Shaping a nanobody against a Moraxellaceae transcriptional regulator

The nanobody covers a patch of helices and loops on a Moraxellaceae transcriptional regulator, where small hydrophobic side chains lie among charged ones. All structures and binding outcomes here are computed predictions, with no measurement behind them.

Target sequence: MLEDAKTILCRRLKSTRKLRKMTLEALGVAIGLDESCASTRISRYENGIHAIEPNTAERLAQVLNVPLSYFYAPDDELAELNQIFYELNPEDQEKLLLFARTLKQTHPQ

Starting nanobody: EVQLVESGGGQVETGGSLRLSCQASGSTSSIVLGAWFRQRPGKEREFVATIVVINGNTTYGSSVKGRFTISRDNAKSTVYLQMNSLKPEDTAVYYCYAYVGGKSSWGQGTQVTVSS

A model of the two together, with the target as the first chain:
């Protein structure tokens, strides 16, 4: 069964928070929530109880140091590619894009 | 066993500036997240500013955006709050918050008083 967009977002939010070794409280504080509600609000986001508005998703991505597209990529390989590109300096970003274009050009229609 | 020590509070006139410092000690781990909260007279503690140390991303409360700047010095394990254009409404006890060594810690607070 294919994973839907909400399930993907929630899973990647949780896994990225854990990768960054942040508690629910710490992540909530990082996006500007009062400490008294920080843990609860982030838990509700991760569990799909509260929808994550686009601006909130952007703030979460910035705090967790991933591109916003990472949360929404339909498969894990595309998400990984988005993260790799995000982490490269501009020169290497250009090299990666040029290589990808080369691969596209070598395949017949 | 992380200890957070705030400094830099005091009294200043409306329109003045102060710089708060918060130094973390008692851990070999680096600060992951630094933040400032404040408690104004008769009010609950409220969010002021936060900085994520790894990438420098900041978030500000609406009442201080454009006037306050949070920053860090990783080598000194220190988080700063530069407060400009201070108003009487900024009078509060300011608390440092830091996430370090897998744990959230609070300073004891420093008084900022802005006179008319």
């Amino acid at each position: 069964m294919l994973e839907d967009a909400k399930t993907i977002l929630c899973r990647r939010l949780k896994s990225t928070r854990k990768l960054r070794k942040m508690t629910l409280e710490a992540l909530g504080v990082a996006i500007g929530l009062d400490e008294s509600c920080a843990s609860t609000r982030i838990s509700r986001y991760e569990n799909g109880i509260h929808a994550i508005e686009p601006n909130t998703a952007e703030r979460l991505a910035q705090v967790l140091n991933v591109p916003l597209s990472y949360f929404y990529a339909p498969d894990d390989e595309l998400a990984e590619l988005n993260q790799i590109f995000y982490e490269l300096n501009p020169e290497d970003q250009e090299k990666l894009l040029l290589f990808a274009r080369t691969l596209k050009q070598t395949h017949p229609q | 066993e992380v200890q957070l020590v705030e400094s830099g509070g005091g009294q200043v006139e409306t329109g003045g500036s102060l710089r708060l410092s918060c130094q973390a000690s008692g851990s070999t781990s680096s600060i992951v997240l630094g933040a400032w909260f404040r408690q104004r007279p008769g009010k609950e503690r409220e969010f002021v500013a936060t900085i994520v140390v790894i990438n420098g991303n900041t978030t500000y409360g609406s009442s201080v955006k454009g006037r306050f700047t949070i920053s860090r010095d990783n080598a000194k394990s220190t988080v700063y709050l530069q407060m400009n254009s201070l108003k009487p409404e900024d009078t509060a006890v300011y608390y440092c918050y830091a996430y370090v060594g897998g744990k959230s810690s609070w300073g004891q607070g420093t008084q900022v008083t802005v006179s008319s």

Numbering runs sequentially along each chain, without an antibody scheme. Every mutation is in the binder, and each trial is compared with the parent sequence, the best design so far.

What happens with L33->V, T50->Y and Y99->I? The variant underperforms badly in silico and has no reliable pose. In the parent, binder L33 in CDR1 covers target A26, V29 and A30, binder T50 in CDR2 touches target A30, and binder Y99 in CDR3 hydrogen-bonds to the target's K21 backbone. Any of these could be disturbed.

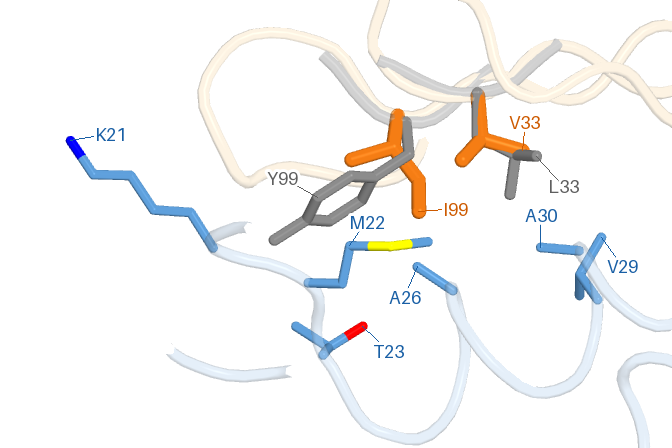
Y99->I and L33->V overlaid on the parent pose, with old side chains gray, new ones orange and target residues, including K21, A26 and V29, blue. Throughout, dashed lines are the polar contacts of just the one model drawn; the text counts only contacts that most of the models share.

How do N57->Q, Y99->S and S104->H fare? A much weaker binder is expected. Binder N57 in CDR2 originally rests against target Q62, while binder S104 in CDR3 grazes target E25. Serine removes the ring at binder 99, but without a dependable pose the cause stays open.

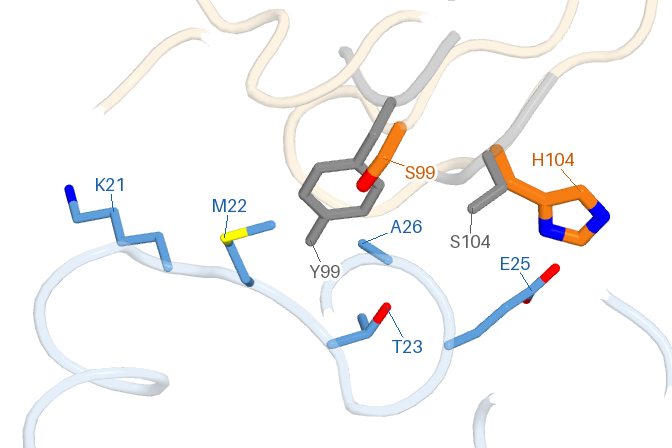
Y99->S and S104->H overlaid on the parent pose near target K21, T23 and E25.

What does V52->Y do alone? It underperforms heavily in silico. Binder V52 in CDR2 makes a hydrophobic contact with target V63, and the tyrosine variant finds no convincing placement. The ring is probably too large for this spot.

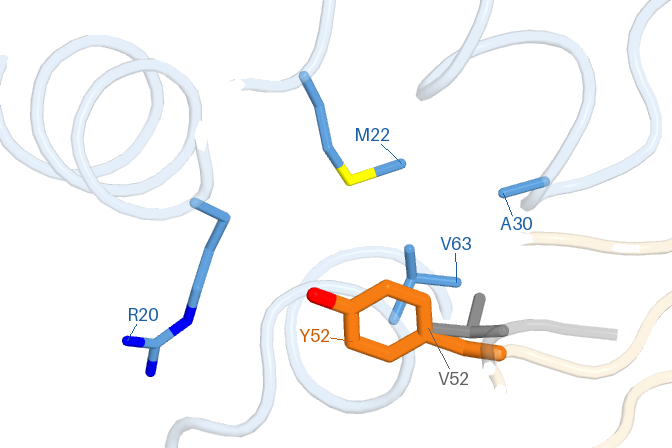
V52->Y with target R20, M22, A30 and V63.

What about T50->V, T59->N and Y99->W? Predicted binding is far weaker, with no trustworthy pose. Valine removes a hydroxyl beside target A30, asparagine alters a CDR2 residue that only brushes the target, and tryptophan adds bulk near target K21 and M22. Their effects cannot be separated.

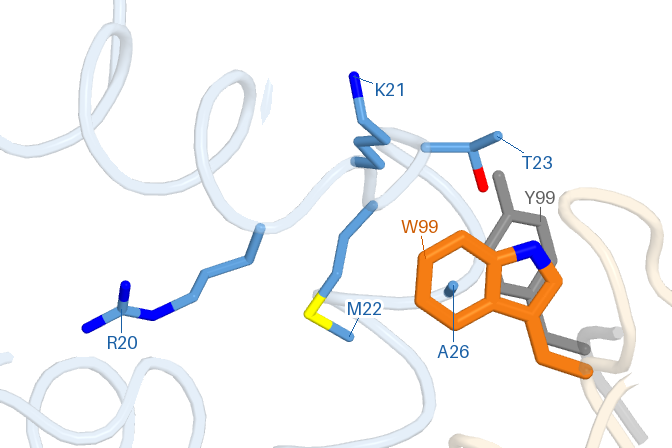
Y99->W beside target K21, M22, T23 and A26.

How does N57->V compare? It outperforms the parent in silico and is carried forward. Valine keeps the contact with target Q62, binder T50 reaches target V29, and binder T50 and T59 gain hydrogen bonds to the target's A30 backbone. A compact, branched side chain may help CDR2 settle against the target.

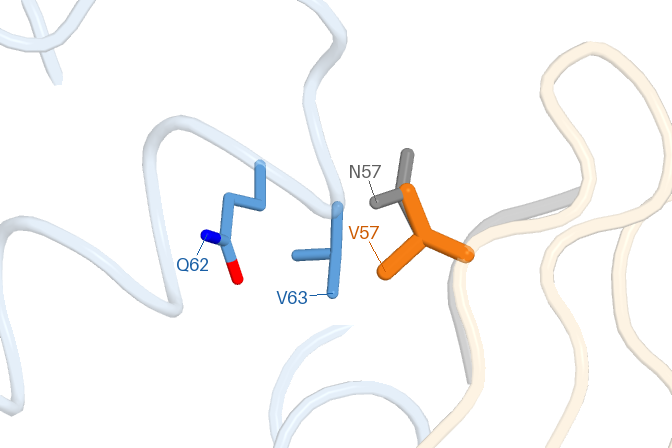
N57->V beside target Q62 and V63.

What follows from L33->R, V52->T and Y97->Q? This is expected to be a far weaker binder, and its pose is uncertain. Binder Y97 in CDR3 had covered target V29 and hydrogen-bonded to target E25. All three mutations put more polar groups against hydrophobic target residues, a plausible cost.

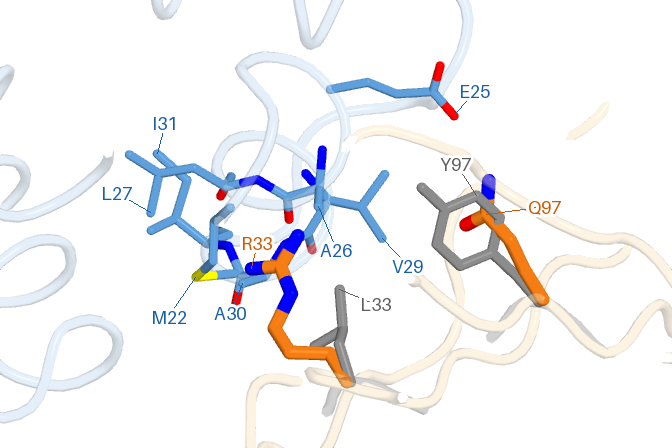
L33->R and Y97->Q overlaid on the parent pose near target E25, A26, V29 and A30.

And N55->T, T59->N and Y99->R? The trial underperforms sharply in silico, yielding no reliable pose. Each replaced residue makes hydrogen bonds in the parent: binder N55 in CDR2 to target N65 and the Q62 backbone, binder T59 to the target's A30 backbone, and binder Y99 to its K21 backbone. The replacements may not reproduce that geometry.

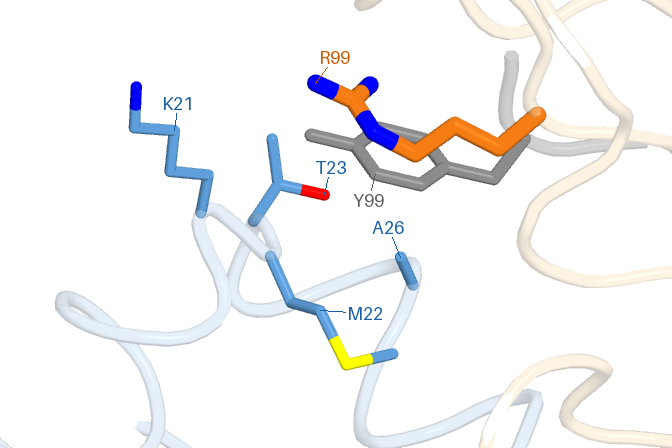
Y99->R overlaid on the parent pose near target K21, M22 and T23.

What does S104->K bring? A weaker binder is expected. Where serine scarcely reached target E25, lysine forms salt bridges with target E25 and E35. However, binder T50 and Y99 lose their hydrogen bonds to the target backbone, which may outweigh the charge pairing.

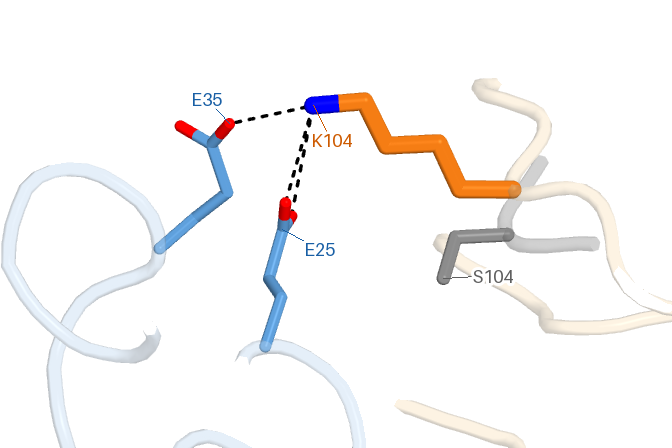
S104->K with target E25 and E35.

Where do L33->F, A35->V and T50->E lead? The variant falls far behind in silico, with no credible pose. Each mutation enlarges a side chain near target V29 or A30, and glutamate brings a negative charge to where threonine bonded to a backbone. Crowding or buried charge could be responsible.

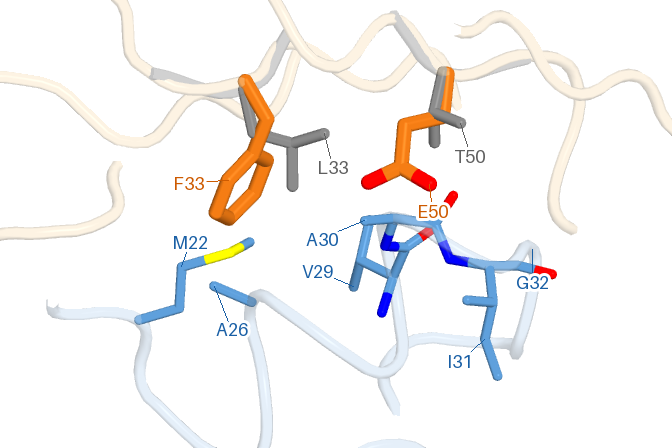
L33->F and T50->E overlaid on the parent pose near target A26, V29 and A30.

How do V52->T, N55->M and T59->I perform? They underperform in silico. The new residues still touch target V63, N65 and R59, respectively, but the hydrogen bonds from binder 55 and 59 vanish, since methionine and isoleucine lack the polar groups. Framework contacts also rearrange around target D34. Packing apparently does not make up for those losses.

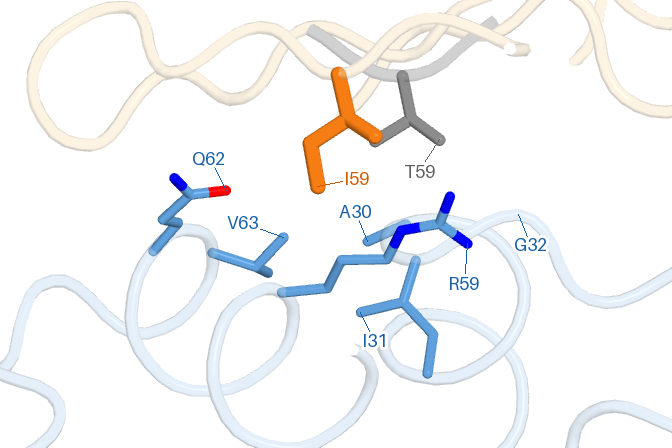
T59->I with target A30, I31 and R59.

What comes of N55->D, V57->Y and Y97->N? Much weaker binding is predicted, and no pose is dependable. Aspartate cannot donate the hydrogen bond that binder N55 gives the target's Q62 backbone. Tyrosine might crowd target Q62, while asparagine removes the ring covering target V29.

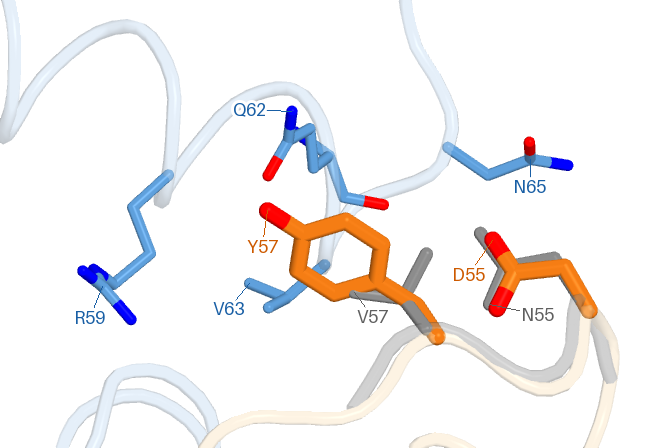
V57->Y and N55->D overlaid on the parent pose near target Q62, V63 and N65.

What is the effect of S30->D, I54->M and Y99->A? The variant outperforms by a wide margin in silico and becomes the parent sequence. In CDR2, binder M54 reaches target R20 and N65, where isoleucine had no steady contact. Binder A99 gives up the tyrosine's contacts and only skims target A26, while binder Y97 now lies against target E25. Binder 30 in CDR1 makes no lasting contact either way. Methionine's reach or the room left by alanine may help, but neither is tested alone.

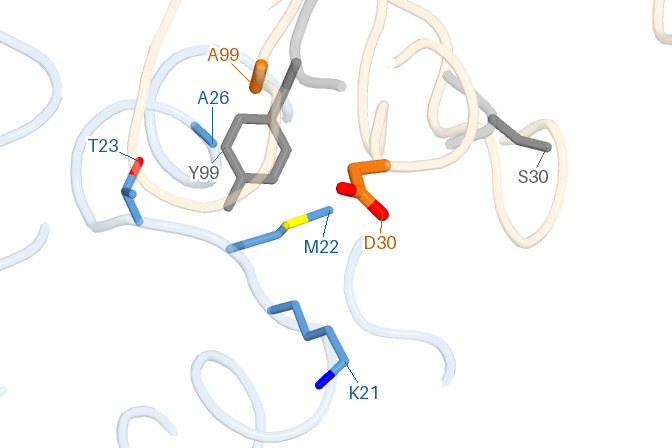
Y99->A and S30->D, with target K21, M22, T23 and A26.

How about V52->S, T58->Q and G101->T? A far weaker binder is expected. Binder Q58 gains a backbone hydrogen bond to target R59 and binder T101 meets target K21, but serine nearly loses target V63. Binder L33 also leaves target A26, and binder F47 loses its bond to target D34. Serine may be too small and polar to hold the site together.

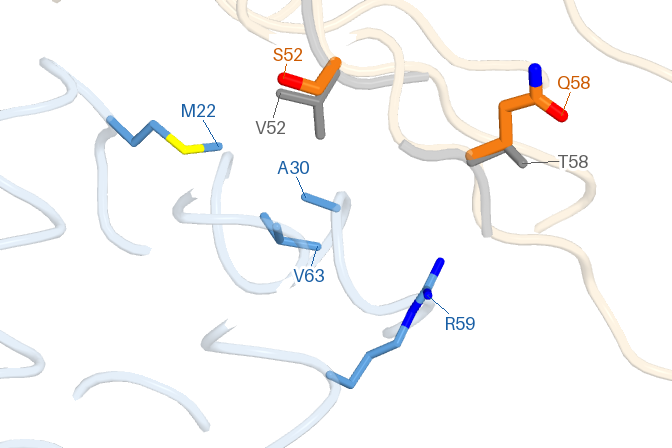
V52->S and T58->Q with target A30, R59 and V63.

What does S104->K do in this parent? It performs about equally in silico and is not kept. A salt bridge replaces serine's hydrogen bond to target E25, while binder Y97 stops packing against that glutamate. It looks like an even trade.

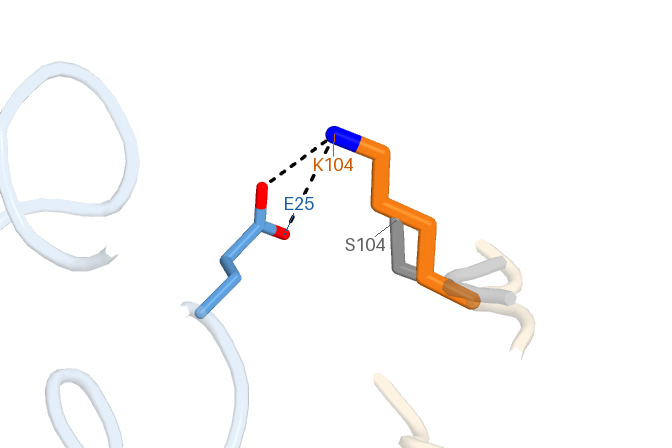
S104->K beside target E25.

What results from M54->W, N55->M and T59->K? The design underperforms severely in silico. Tryptophan adds contact with target L64, but binder 55 and 59 lose their hydrogen bonds, and framework R45 loses its salt bridge to target E35. New CDR3 contacts with target T23 and A26 suggest a shifted fit that does not compensate.

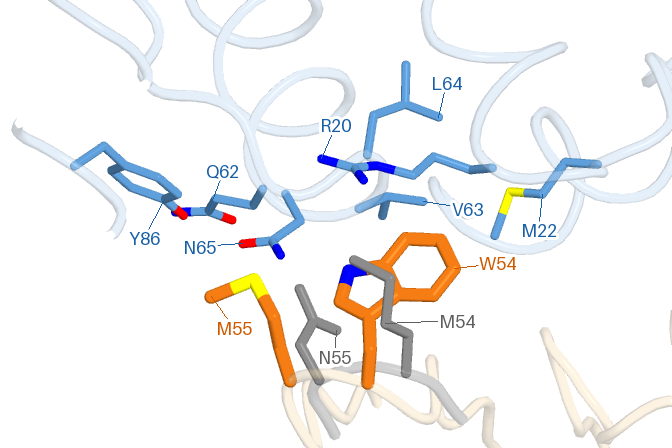
M54->W and N55->M with target R20, Q62, L64 and N65.

How do V32->I, G102->D and S104->K compare? Expected binding is essentially unchanged, so the parent stays. Binder I32 in CDR1 reaches target M22, binder D102 remains marginal near target T23, and binder K104 pairs with target E25 and E35. Binder T59 and Y97 lose packing against target R59 and E25, perhaps cancelling the gains.

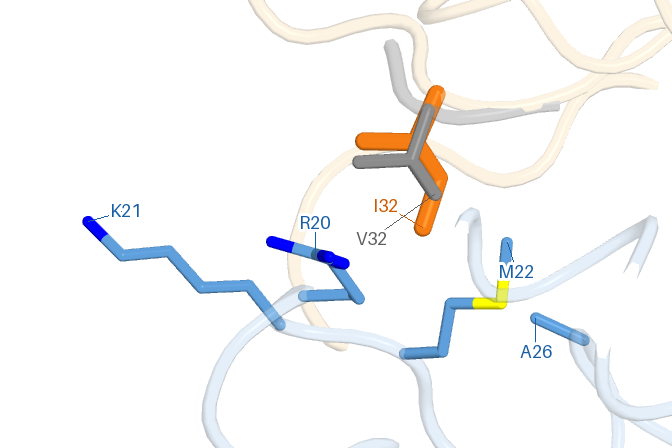
V32->I with target R20, K21, M22 and A26.

What happens with L33->F, V57->W and G101->K? A much weaker binder is predicted, without a reliable pose. Large rings replace the aliphatic residues covering target A26 to A30 and target Q62 and V63, which may cause crowding. Lysine also brings positive charge near target K21.

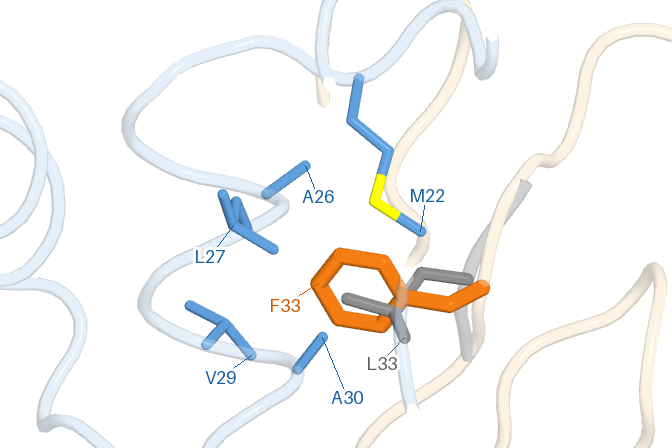
L33->F overlaid on the parent pose near target A26, V29 and A30.

The best design overall carries S30->D, I54->M, N57->V and Y99->A. It far outperforms the start in silico, and its interface is predicted with confidence.

Final nanobody: EVQLVESGGGQVETGGSLRLSCQASGSTSDIVLGAWFRQRPGKEREFVATIVVMNGVTTYGSSVKGRFTISRDNAKSTVYLQMNSLKPEDTAVYYCYAAVGGKSSWGQGTQVTVSS

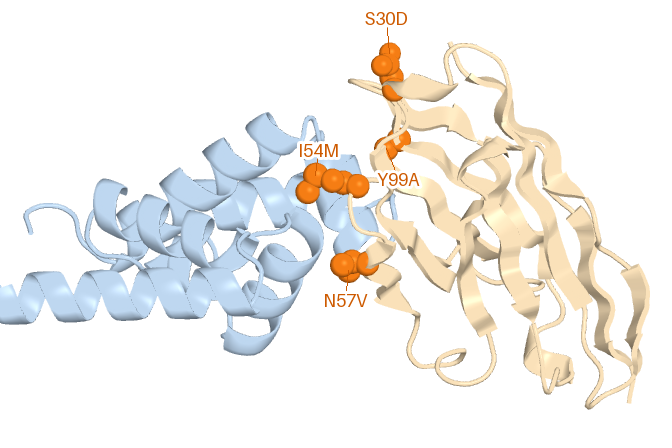
The final complex, with the target pale blue, the binder pale orange and side chains that differ from the start as orange spheres.

For this target, the predictions favor modest hydrophobic side chains at the center: binder L33 over target A26, V29 and A30, and binder V52 and V57 near target V63. Binder Y97 covers target V29 and bonds to target E25. Binder T50 sits against target A30, while binder N55 and T59 supply hydrogen bonds to the target backbone. Framework F37, R45, F47 and W106 hold the target's loop from G32 to E35. Methionine at binder 54 and alanine at 99 are favored as part of a combination.

The predictions argue most directly against tyrosine at binder 52, and show no benefit from lysine at 104 despite its salt bridges. With less certainty, because the mutations come in groups, they disfavor bulky or charged residues at binder 33 and 50, large rings at 57, and losing the hydrogen-bonding groups at 55, 59 and 97.